Student: The target is a nuclear transport factor 2 family protein from Nocardiaceae.

Target sequence: MSADQNKEIVKKYWLTFCTPNAQEAFDLMADDATWHVMGTGGVAQTGPVSKEVFKSMMLLSGGSQHPDRKADSMFPGGLTLSLKSIIAEGDHVVLEGESHSTVANGNNYNNLYSIHFELKNGKIQTVREYMDTKHQFDAASDVMHLAAD

Starting binder: MTLEEAFQYLKKKFNKPDGLFDKILELASKGIGVMHPEFKEVAKKLRARMDEKEKELFRFVLDSAIR

Modelled complex:
């Protein structure tokens, strides 16, 4: 696959996984793909996760929009993504993006991302996600604890 | 314990006998979010089967869901 073809795959992924067509995005991932949020705090201390666990986390947060999504998610107005930039070389694609949401507790959650994708055979194989983990924790922690209690 | 390991441990142990761990994911897939009373009731039932360390793992998994 060319760098341009790999770039288009990652663009499709980014533009679809927080929409009602999120399964189309998950289908762009290899069955044995891994996703790792980088850093040392919040979700970052978790190490890489399997595709199964990644999909499960996206369902639980409400980050991927289900057609029947209700206002009772962590993001009652939904979560939208924007693409700031994207570059590719060989089997590597890096995007810069933003999220836009309000958490159920009323806080803004508007994160910033730099995400490195490695592709094999036209599928996303490994992902390293860099984002503001302190913002994530500060914006959402009370809501997550209430949901777990 | 990694998030992968915590998730798989909780799923394996607390899906028995009645699939209650999978029920959480089923509700989420239908758009019944974490703040919905039905979701909270299932989570409460799961926690009632857990010791204190397992409750910490369950919170860890749920806390990791926000991106």
């Amino acid at each position: 696959m060319s760098a341009d073809q790999n770039k288009e795959i990652v663009k499709k992924y980014w533009l679809t996984f927080c929409t009602p067509n999120a399964q189309e995005a998950f289908d762009l991932m290899a069955d044995d793909a891994t996703w790792h949020v980088m850093g040392t705090g919040g979700v970052a201390q978790t190490g890489p996760v399997s595709k199964e666990v990644f999909k499960s986390m996206m369902l639980l947060s409400g980050g991927s929009q289900h057609p029947d999504r209700k206002a009772d998610s962590m993001f009652p107005g939904g979560l939208t993504l924007s693409l700031k930039s994207i570059i590719a070389e060989g089997d590597h694609v890096v995007l810069e993006g933003e999220s836009h949401s309000t958490v159920a507790n009323g806080n803004n959650y508007n994160n910033l991302y730099s995400i490195h994708f490695e592709l094999k055979n036209g599928k996303i194989q490994t992902v390293r996600e860099y984002m503001d983990t302190k913002h994530q924790f500060d914006a959402a922690s009370d809501v997550m604890h209430l949901a777990a209690d | 314990m990694t998030l992968e390991e915590a998730f798989q441990y909780l799923k394996k142990k607390f899906n028995k006998p009645d699939g209650l761990f999978d029920k959480i994911l089923e509700l989420a897939s239908k758009g019944i979010g974490v703040m919905h009373p039905e979701f909270k009731e299932v989570a409460k039932k799961l926690r009632a089967r857990m010791d204190e360390k397992e409750k910490e793992l369950f919170r860890f998994v749920l806390d990791s869901a926000i991106r």

All structures and outcomes here are computed predictions, with no laboratory measurement behind them.

Does swapping the binder's Glu4 to Lys and Leu62 to Phe make it bind more or less avidly?

Tutor: Far less avidly, by prediction. In the parent sequence, Glu4 on helix 1 hydrogen-bonds to target Ser50, while Leu62 on helix 4 touches target Ala148. The variant finds no reliable placement. Reversing the charge may spoil the Ser50 bonds, but either swap could contribute.

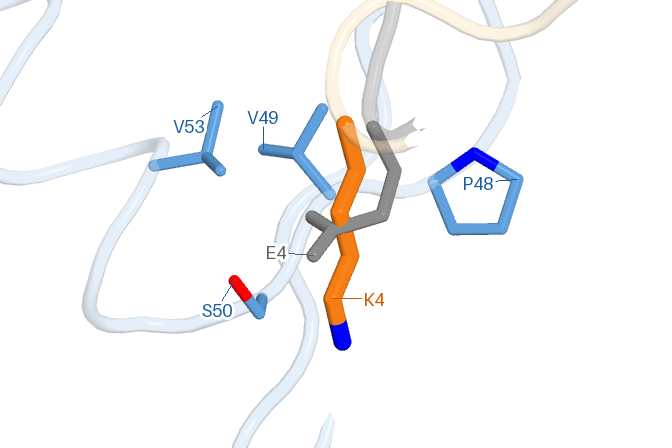
Glu4 to Lys, overlaid on the parent pose near target Ser50 and Val53, with the old side chain gray, the new orange and target residues blue. The close-ups each come from a single predicted structure, whose polar contacts are dashed; the text goes by what most predictions agree on, which may be fewer bonds.

Student: What do Gly31 to Ala and Leu62 to Phe do?

Tutor: They impair predicted binding. Ala31, in a loop, rests against target Arg69, which glycine only grazed, and Phe62 trades target Ala148 for Met144. The complex still forms with Phe62, hinting that Lys4 did more of the earlier damage.

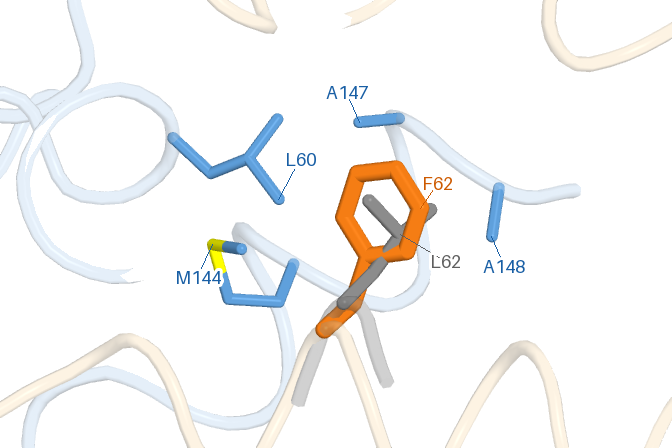
Leu62 to Phe near target Met144 and Ala148.

Student: Up, down or flat after Thr2 to Gln and Met35 to Asn?

Tutor: Up, in the model, so this becomes the parent sequence. Both sit in loops. The longer Gln2 settles against target Thr46, which threonine hardly reached. Asn35 stays against target Asp72, though without methionine's backbone hydrogen bond in this structure. Neither swap can take sole credit.

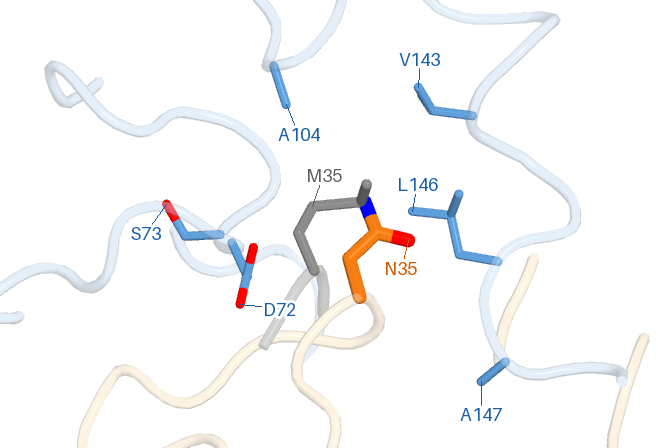
Met35 to Asn near target Asp72 and Ser73.

Student: Do Phe7 to Tyr and Asn35 to Leu cost anything?

Tutor: No, predicted binding holds, and the parent stays. On helix 1, Tyr7 keeps phenylalanine's contacts with target Val53, Ser56 and Met57, adding a hydrogen bond to Ser56. Leu35 reaches beyond target Asp72 to Val143 and Leu146. Losses elsewhere, including the salt bridge from binder Arg67 to target Glu129, may offset these additions.

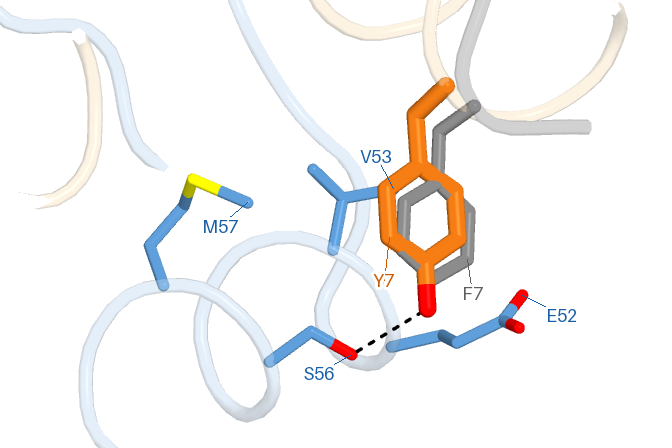
Phe7 to Tyr near target Val53, Ser56 and Met57.

Student: Is Lys30 to Arg more or less avid than the parent?

Tutor: About equally avid, as modelled, so it is not kept. On helix 2, lysine grazes target His66 and arginine grazes Arg69. Both are positive, and neither seems to contribute much.

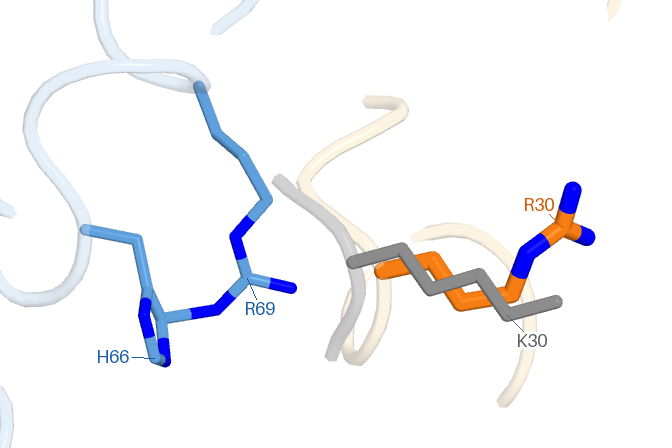
Lys30 to Arg near target His66 and Arg69.

Student: Explain what Leu25 to Ile does.

Tutor: It leaves predicted binding essentially unchanged, and Leu25 stays. Either side chain on helix 2 lies against target Ser56 and Leu60, so this patch apparently accepts both hydrophobic shapes.

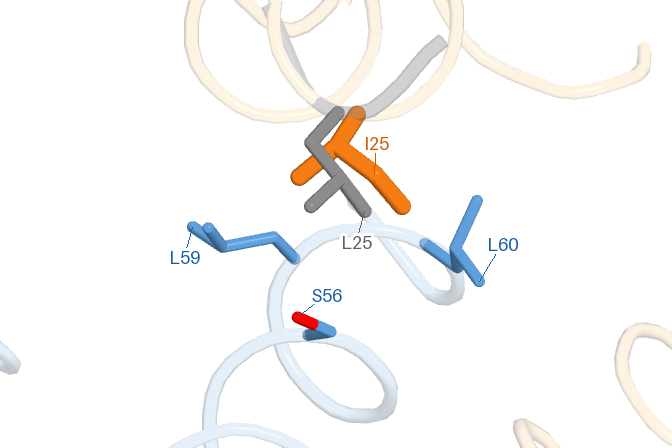
Leu25 to Ile near target Ser56 and Leu60.

Student: Which way does binding go after Phe7 to Glu and Asp63 to Asn?

Tutor: Sharply down, in the prediction, with no dependable pose. Phe7 covered target Val53 and Met57, and Asp63 on helix 4 hydrogen-bonded to target His145. A charge on that oily patch is a plausible cause, though Asn63 may share the blame.

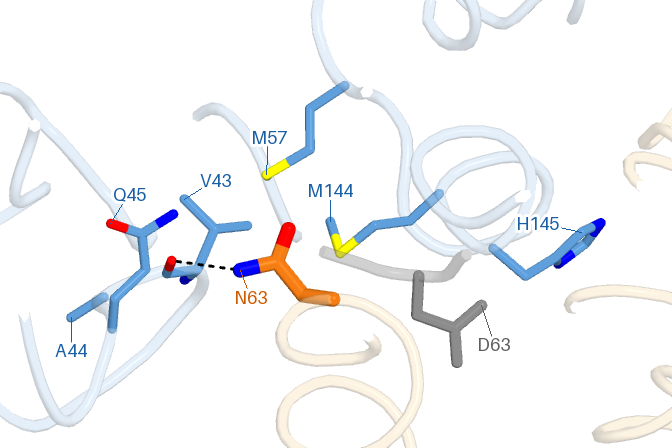
Asp63 to Asn near target Met144 and His145.

Student: Is there a price for Ser29 to Ile?

Tutor: Yes, computed binding falls. On helix 2, Ile29 keeps serine's contact with target Leu59 and adds a backbone hydrogen bond to His66, while binder Leu62 leaves target Leu60. The contacts do not clearly explain the loss.

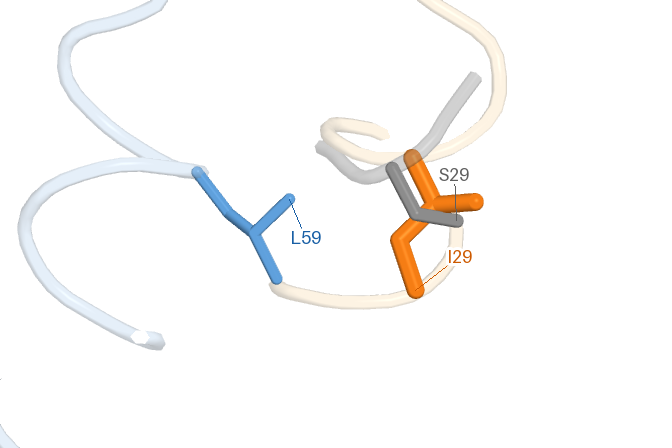
Ser29 to Ile beside target Leu59.

Student: How avidly does the variant with Glu4 to Val and Ile66 to Tyr bind?

Tutor: Much less avidly than the parent, the model suggests, and its position is uncertain. Valine cannot make glutamate's side-chain hydrogen bonds to target Ser50. Ile66, in the terminal loop, nestled among target Met74, Ala140, Val143 and Met144, where tyrosine may be too bulky.

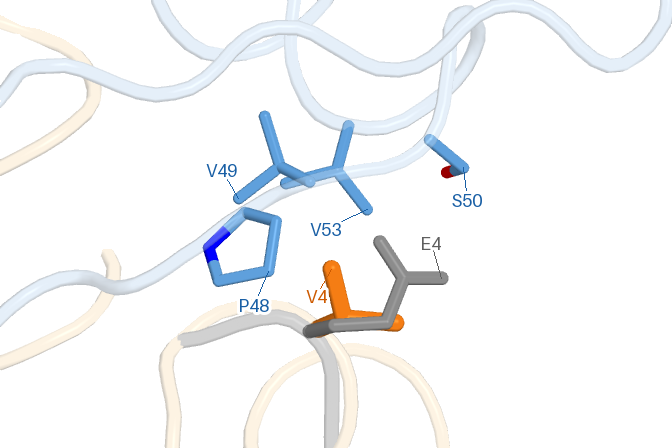
Glu4 to Val, overlaid on the parent pose near target Ser50 and Val53.

Student: What is the effect of Ser64 to Leu and Arg67 to Tyr?

Tutor: They severely impair predicted binding. Leu64 on helix 4 presses against target Thr46, which serine only brushed. At the binder's tip, Arg67 had a salt bridge to target Glu129 and a backbone hydrogen bond to Tyr109. Tyr67 has neither and makes only glancing contact, which probably matters.

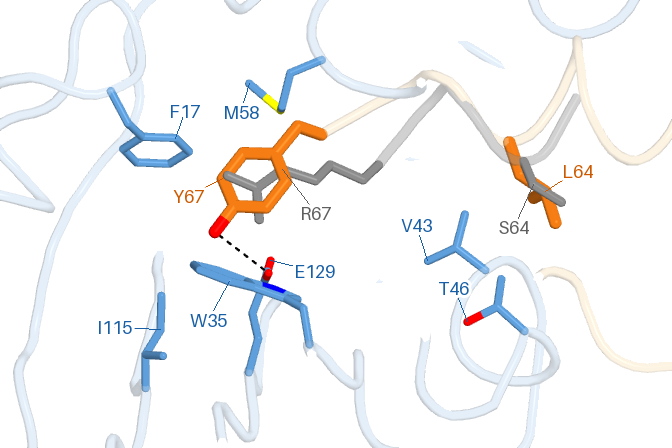
Arg67 to Tyr and Ser64 to Leu near target Thr46, Met58 and Glu129.

Student: Up, down or flat after Arg67 to His?

Tutor: Up, by prediction, and His67 joins the parent sequence. It replaces the salt bridge to target Glu129 with a hydrogen bond and fits against Val37 and Val43. Its backbone bonds to target Tyr113 as well as Tyr109, and neighbouring Ile66 gains target Phe75 and Tyr109. A compact polar ring seems to suit this partly hydrophobic site on the target's strands.

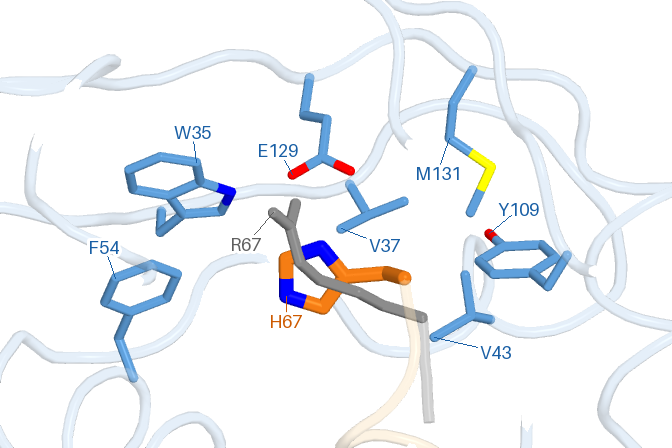
Arg67 to His near target Val37, Val43, Tyr109 and Glu129.

Student: Do Glu4 to Gln and Ala65 to Arg cost any binding?

Tutor: Yes, a great deal is predicted to be lost. Gln4 preserves the hydrogen bonds to target Ser50. Ala65 on helix 4 sat against target Met57 and Met74, whereas Arg65 stretches to the backbone of Val143 and Met144. Binder residues 34 and 35 lose their backbone bonds to target Asp72, so arginine's bulk may displace that loop, although Glu4's lost charge could also matter.

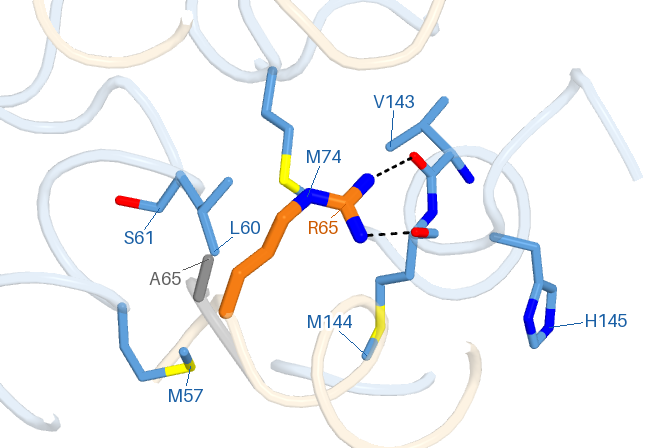
Ala65 to Arg near target Met57, Met74, Val143 and Met144.

Student: Do Leu25 to Ile and His36 to Asn make it more or less avid?

Tutor: Less avid, as computed. Ile25 still touches target Leu60. In the loop, Asn36 keeps histidine's contact with target Asp72 and even adds a hydrogen bond. Since Ile25 alone was neutral on the previous parent, Asn36 is the likelier cause, though its contacts do not show why.

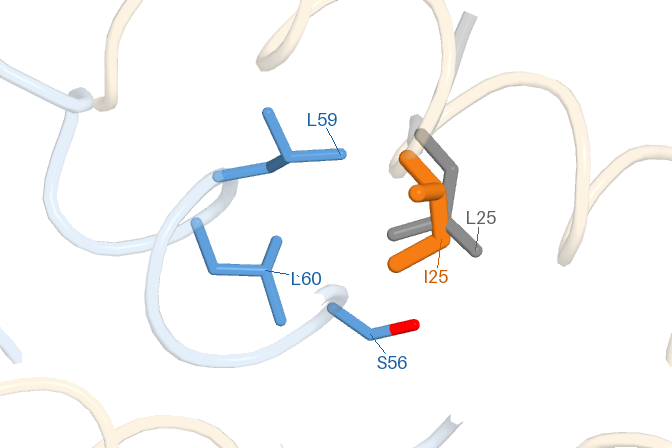
Leu25 to Ile near target Leu59 and Leu60.

Student: Explain what Lys11 to Leu and Ile66 to Val do.

Tutor: They greatly weaken modelled binding. Leu11 on helix 1 cannot form lysine's salt bridge to target Glu52, and binder Gln8 loses its hydrogen bond there too. The shorter Val66 no longer reaches target Met74 or Val143. Either loss could be important.

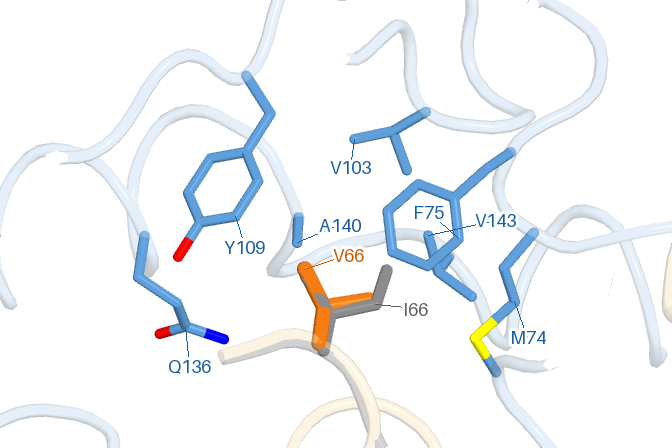
Ile66 to Val near target Met74, Phe75 and Val143.

Student: Where does binding go after Val34 to Lys and Ala43 to Phe?

Tutor: Far down, the model predicts. Loop residue Val34 touched target Met74 and bonded through its backbone to Asp72, and Lys34 does neither. Both it and Phe43, replacing a scarcely engaged alanine on helix 3, lie against target Ala147 and Ala148. The larger side chains may push the loop off Asp72.

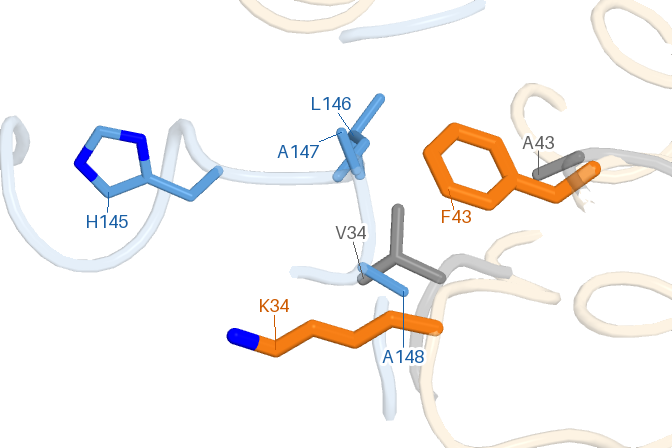
Val34 to Lys and Ala43 to Phe near target Ala147 and Ala148, with the parent overlaid on the new pose.

Student: Do Ser64 to His and His67 to Tyr cost anything?

Tutor: Yes, the predicted loss is large. Unlike serine, His64 hydrogen-bonds to the backbone of target Val43. But Tyr67 lies against target Phe54 and Met58, giving up histidine's bonds to Glu129, Tyr109 and Tyr113. Both Tyr67 variants also enlarge residue 64, so the two effects cannot be separated.

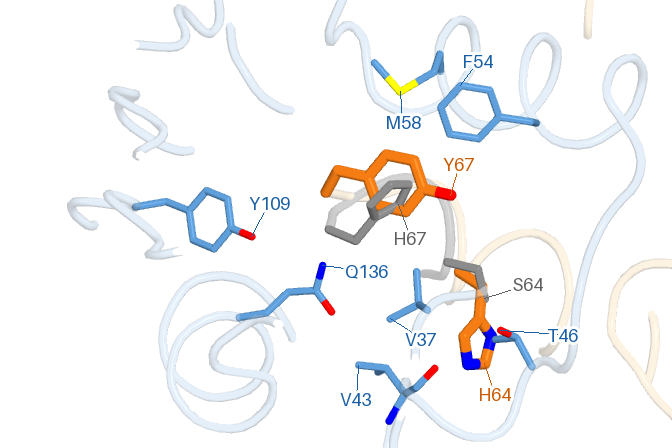
His67 to Tyr and Ser64 to His near target Val43, Phe54 and Met58.

Student: Which design is best overall?

Tutor: The one carrying Thr2 to Gln, Met35 to Asn and Arg67 to His. It is predicted to bind far better than the start, with a confidently modelled interface.

Final binder: MQLEEAFQYLKKKFNKPDGLFDKILELASKGIGVNHPEFKEVAKKLRARMDEKEKELFRFVLDSAIH

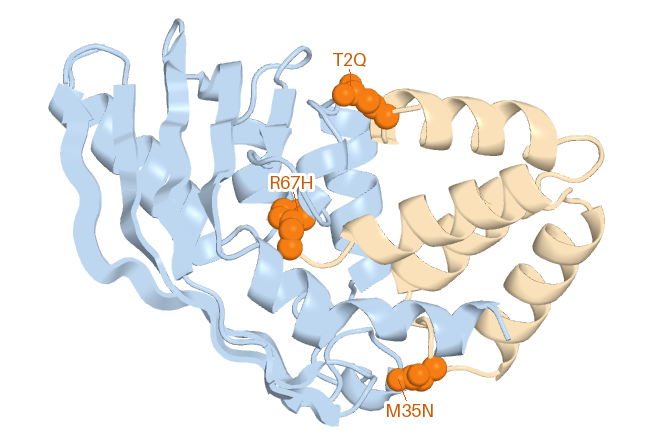
The final complex, with the target pale blue, the binder pale orange and the changed side chains as orange spheres.

Student: What does this target want from a binder?

Tutor: On binder helix 1, the predictions favor Glu4 bonding to target Ser50, an aromatic residue at 7 over target Val53 and Met57, and positive Lys11 opposite target Glu52. Position 25 accepts leucine or isoleucine against target Leu60. The loop of Val34, Asn35 and His36 does best held against target Asp72, and Asn35 arrived in a favorable pair with Gln2.

At the far end, they favor small residues at 64 and 65, hydrophobic Ile66 against target Met74 and Phe75, and, with the clearest evidence, histidine at 67 bonding to target Glu129.

They disfavor isoleucine at 29. Less certainly, because these swaps came in pairs, they warn against removing the charges at 4 or 11, putting charge at 7 or 34, shrinking residue 66, or adding bulk at 62, 64, 65 or 66, as well as tyrosine at 67. Extra contacts rarely help when existing polar anchors are lost.